Designing a minibinder against a bacterial carboxymuconolactone decarboxylase-like protein

Our target is a bacterial carboxymuconolactone decarboxylase-like domain-containing protein.

Target sequence: MLTYKIYNEETAPEYAKETLKGYTKKYGFIPNVMGVAAESQAALETYTNAVEVLGNSTLTPAEQQVLYLTVSYENECKYCVAAHTTVGKMFEVNDEVLNDLRNGKEVKDSKLNELIKFTRLVVKNRGRVNAEQVNAFIEAGYSKGNIFDVITVVATKTISNYINHIVETPVDNAFEANLWQGK

Starting binder: QLTKKEKEKKLRKKFRKKMKKILKALKEVLENDGDPSKIAQLRFEFRFNIHRFEHKMKKIRKSQ

A model of the two together, with the target as the first chain:
Amino acid sequence: MLTYKIYNEETAPEYAKETLKGYTKKYGFIPNVMGVAAESQAALETYTNAVEVLGNSTLTPAEQQVLYLTVSYENECKYCVAAHTTVGKMFEVNDEVLNDLRNGKEVKDSKLNELIKFTRLVVKNRGRVNAEQVNAFIEAGYSKGNIFDVITVVATKTISNYINHIVETPVDNAFEANLWQGK
Amino acid sequence: QLTKKEKEKKLRKKFRKKMKKILKALKEVLENDGDPSKIAQLRFEFRFNIHRFEHKMKKIRKSQ
Repeated sequence: MLTYKIYNEETAPEYAKETLKGYTKKYGFIPNVMGVAAESQAALETYTNAVEVLGNSTLTPAEQQVLYLTVSYENECKYCVAAHTTVGKMFEVNDEVLNDLRNGKEVKDSKLNELIKFTRLVVKNRGRVNAEQVNAFIEAGYSKGNIFDVITVVATKTISNYINHIVETPVDNAFEANLWQGK
Repeated sequence: QLTKKEKEKKLRKKFRKKMKKILKALKEVLENDGDPSKIAQLRFEFRFNIHRFEHKMKKIRKSQ
């Protein structure tokens, strides 16, 4: 059976060392999924850069956490649901919203719910959404650029969600308070 | 309109309040034989807020 290393700053390939040091600086530890992702320069750097560039989006940090959790729920990634529940709380996402997302439910805030609904449609249908579905998203107050931000989030979380499926990445201690048993 | 210095002062005040709350929560967990996962979560929260504070401070200092 193939095994997977969880790299740290000392054991990682040279191309990964600075990026992993960045996670230590930002979080105080390297999330296990990033330690695993360091096996591939492309996976580690693409994920890391995409998250950084999404900081320029008009989607708020809280909305972005809602998206990360939404995509991770749809892709059935237990690691990432635990991680983004934890981080969502730090960005002050309402506990009721986090619970609704973890159970695949709609949320009460109508604008936020339209963001979630659109994102679920994109993931479930592999990007095939019709004009009425796009119009509902826009009419809720989101921009054309936000359509592509959602796609960017879906792509980014697919990297980590799929790595975690293959590796069975252990959940970090920092995320264990928010474990998720699946749909 | 807030000046750069007024924005920095406001951010420091918010940061100090948040850090005090995290440290109080950590003290309570440690004193009550706390769950190791809760301790790990609070330590992560502590470190992450330092990073966010530094990042926001840099943005204020670079703004016009």

Every structure and outcome here is a computer's prediction about the interface, and none is a laboratory measurement.

We begin with the starting binder as our template and swap K59→M, on its second helix, where the lysine makes no lasting contact with the target. Predicted binding is essentially unchanged. Methionine finds no partner either, which probably explains the result, although binder A40 picks up target A174. We keep the lysine.

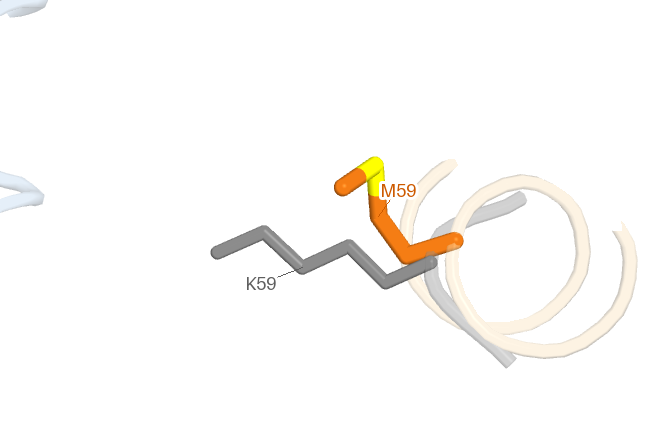
K59→M, with the old side chain gray and the new one orange; target residues, blue in these close-ups, are too distant to appear here. Here and below, any dashes link polar atoms that lie close in one sampled model; the text goes by what most predictions agree on, which may be fewer bonds.

The next variant pairs E45→D with R52→E. In the template, E45 rests against target M90, and R52 against target F91. Computed binding goes down. The binder can no longer be placed reliably, so we have no new contacts to read. Shorter, acidic side chains may cover these greasy target residues poorly, but we cannot separate the two swaps.

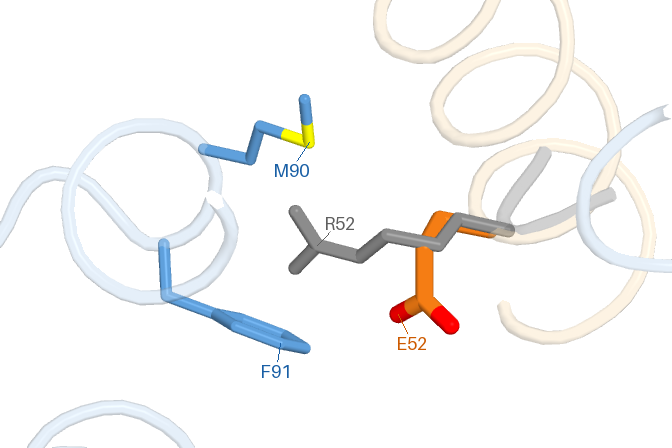
R52→E beside target M90 and F91.

Now take R47→V, replacing a binder arginine that lies against target Y27 and G28. Predicted affinity rises sharply, and this variant becomes the template. Valine touches the same residues, while binder A40 and Q41 both gain contact with target A174. A compact, nonpolar side chain plausibly fits the tyrosine ring and exposed glycine backbone better, letting the helix settle.

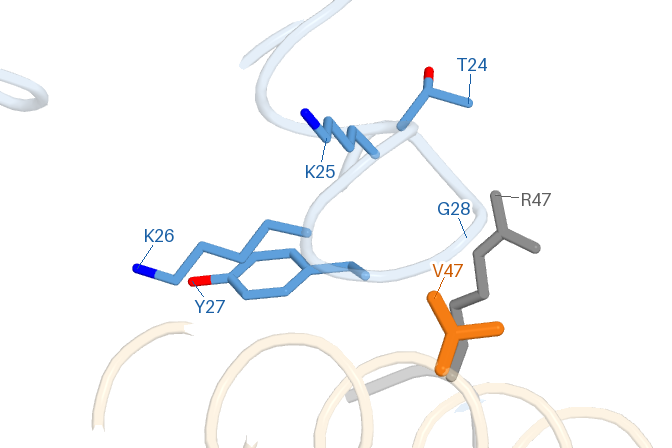
R47→V with the target stretch from T24 to G28.

Binder A40 now sits against target N173 and A174, and we try A40→N. This swap is expected to reduce affinity. Asparagine keeps N173, but both it and binder Q41 lose A174. Contacts appear elsewhere, including a hydrogen bond from Q41 to target N178, without making up the difference. Perhaps there is room here only for something small.

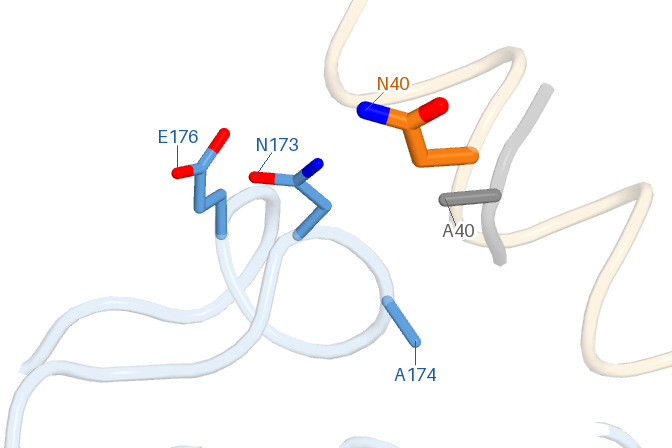
A40→N near target N173, A174 and E176.

What about V47→E, at the valine lying on target Y27 and G28? Predicted affinity falls. Glutamate has the same neighbours, so the contacts alone don't explain it. Since valine outperforms both arginine and glutamate, I would infer that this spot disfavors long, charged side chains of either sign.

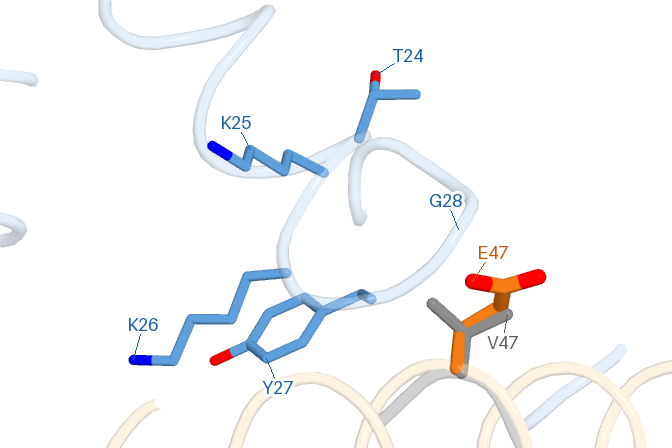
V47→E alongside target residues T24 through G28.

With K59→S we return to the binder lysine that has no stable partner. Computed binding holds about level. Serine also stays unengaged, and a new hydrogen bond from binder S37 to target E176 brings no evident benefit. The template stays as it is.

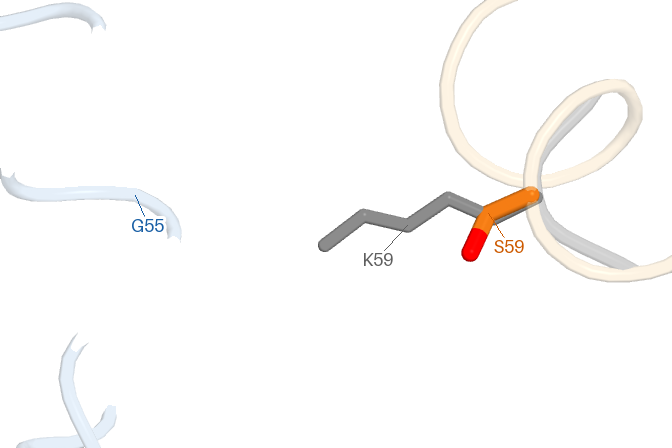
K59→S with target G55.

Next comes F44→I. This binder phenylalanine nestles among target Y27, F29, T86, V87, M90, A174 and F175. Predicted binding is greatly reduced, and no dependable bound arrangement emerges. Those residues form a largely hydrophobic, aromatic pocket, which the shorter, branched isoleucine probably cannot fill as a flat ring does.

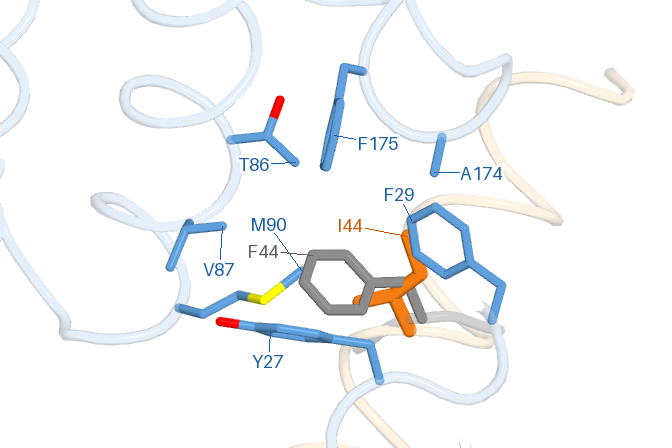
F44→I amid target Y27, F29, T86, V87, M90, A174 and F175.

Back at the alanine touching target N173 and A174, we try A40→H. Down goes computed binding. Histidine retains only N173, and binder Q41 again lets go of A174. Asparagine did the same, strengthening the idea that extra bulk holds this part of the helix away from the target.

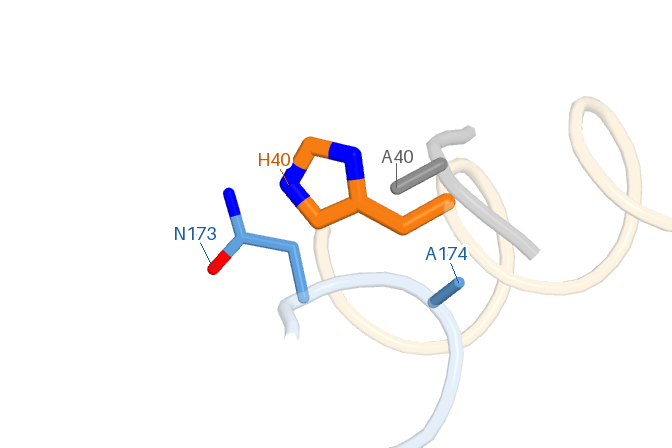
A40→H next to target N173 and A174.

The following variant combines F44→Q, at the ring in the pocket, with V47→D, at the valine against target Y27 and G28. Predicted affinity falls steeply, and the binder's placement becomes uncertain. Both swaps put polar groups where nonpolar ones sat, and stripping water from them is likely costly, though we cannot apportion the loss.

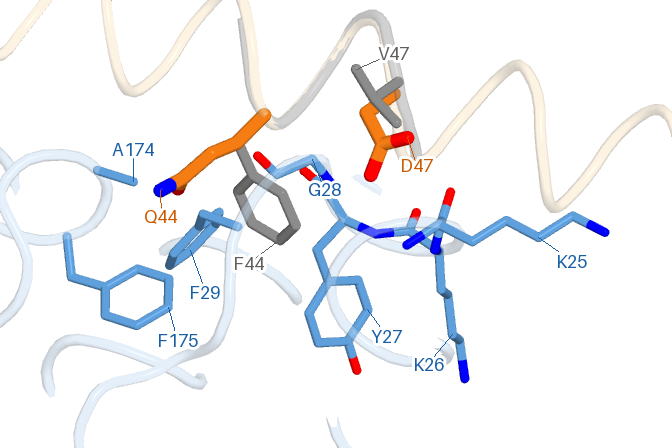
F44→Q and V47→D, laid onto the template's pose, with target residues including Y27, G28, F29 and F175.

Now consider Q41→L together with R52→I. The glutamine touches target A174, and the arginine leans on target F91. Predicted binding is improved, and we carry both swaps into the template. Leucine only grazes target T86 and A174, while isoleucine keeps the contact with F91. Elsewhere, binder K14 forms a salt bridge with target E92, and binder S37 hydrogen-bonds to target E176. Isoleucine may suit the aromatic ring better than arginine does, but neither swap can claim the gain alone.

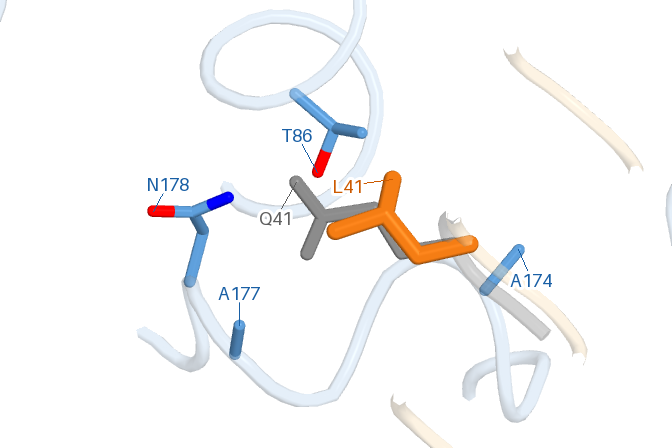
Q41→L near target T86, A174, A177 and N178.

On this template we combine A40→N and V47→E, changing the alanine beside target N173 and A174 and the valine beside target Y27 and G28. The pair is expected to reduce affinity severely. We get no trustworthy picture of the complex. Each swap was unfavorable alone on the previous template, so their penalties probably accumulate.

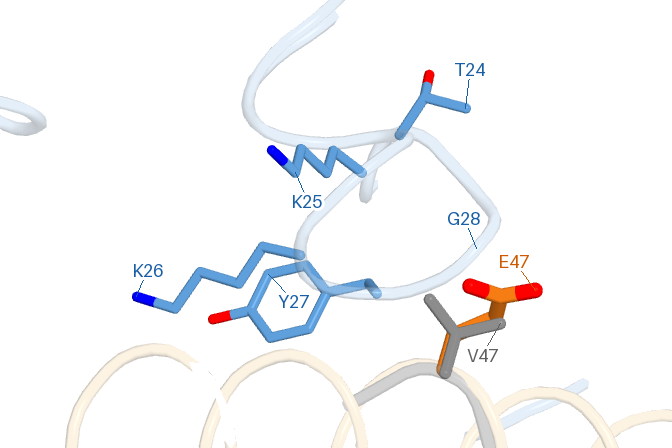
V47→E, one of the paired swaps, with target T24 through G28.

Our next pair is E45→A and K58→M. The glutamate lies against target M90, while the lysine has no consistent target contact. Computed binding goes down. Alanine only brushes M90, methionine engages nothing, and a new hydrogen bond from binder R43 to the backbone of target G28 does not compensate. The likelier cause is the loss of glutamate's carbon chain along M90, although both swaps arrive together.

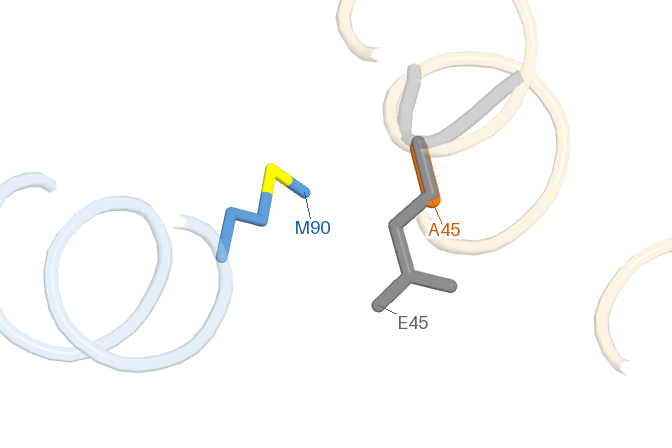
E45→A beside target M90.

Suppose E45→A comes with A40→N instead, altering the binder residues that meet target M90 and target N173 and A174, respectively. Here predicted affinity falls a long way. Alanine still reaches M90, but asparagine again loses A174, and binder S37 parts from target E176, hydrogen bond included. Crowding at position 40 may loosen that end of the helix, with the shorter residue at 45 perhaps adding to the cost.

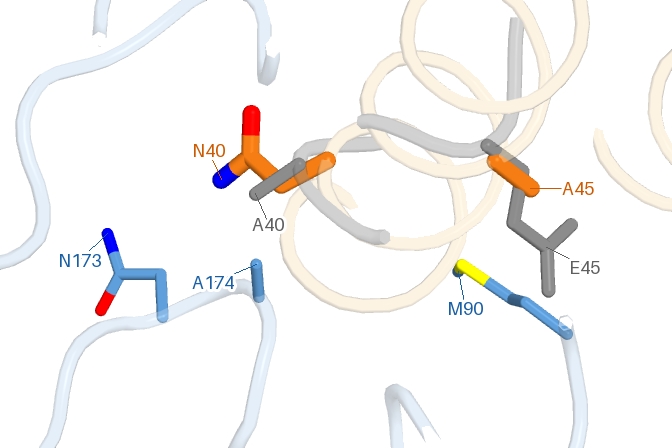
A40→N and E45→A with target M90, N173 and A174.

We turn to F44→M, replacing the ring enclosed by target Y27, F29, F175 and their pocket neighbours. Predicted binding is much reduced. Methionine holds on to target Y27, F29, M90 and F175 but misses T86, V87 and A174. The binder shifts, gaining contacts through its L41 and R43 while losing the links from its K14 and S37 to target E92 and E176. Taken with isoleucine, this suggests that the pocket needs the ring's size and shape as well as its greasiness.

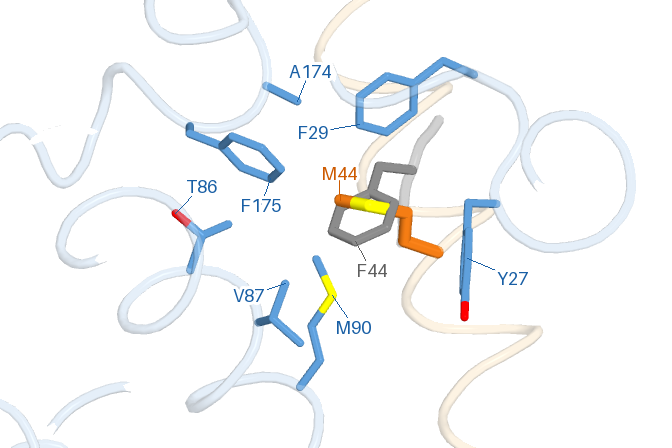
F44→M surrounded by target Y27, F29, T86, V87, M90, A174 and F175.

Then we try K58→M by itself, at the lysine with no regular target partner. Predicted affinity hardly moves, and we leave the template alone. Methionine makes no lasting contact either, which points to E45→A as the source of the loss when these two were paired.

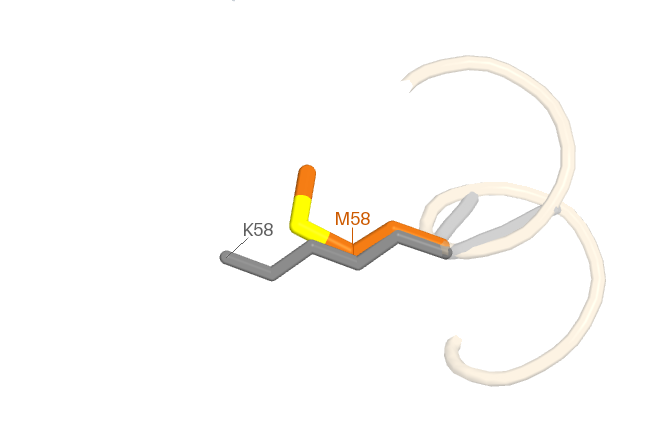
K58→M, with no target residue near enough to draw.

The best design overall therefore carries Q41→L, R47→V and R52→I. Its interface is modelled with confidence, and its predicted binding is far better than the starting binder's.

Final binder: QLTKKEKEKKLRKKFRKKMKKILKALKEVLENDGDPSKIALLRFEFVFNIHIFEHKMKKIRKSQ

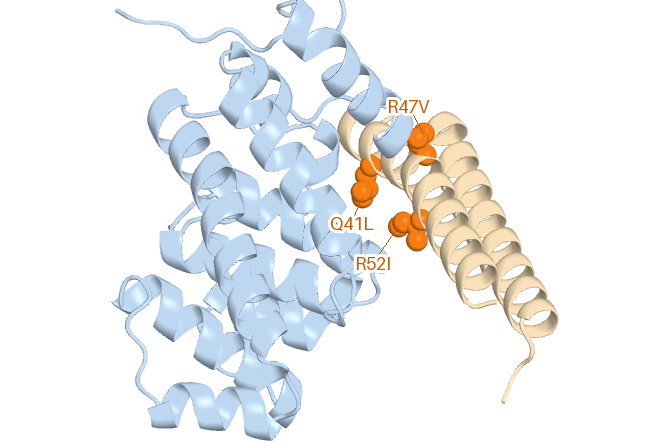
The final complex, with the target pale blue, the binder pale orange, and the side chains from Q41→L, R47→V and R52→I as orange spheres.

So what does this target want? The predictions favor an interface carried by the binder's second helix, with the aromatic F44 in the hydrophobic pocket, a tiny alanine at 40, a compact nonpolar valine at 47, and a side chain at 45 long enough to lie along target M90. Hydrophobic residues at binder positions 41 and 52 are favored as a pair. Binder F48 and H51 add packing, and K14 and S37 add polar links, though none of these is varied here. Binder positions 58 and 59 seem to matter little. The predictions argue against giving up the ring at 44, adding bulk at 40, putting charge at 47 and, less certainly, shortening the side chain at 45.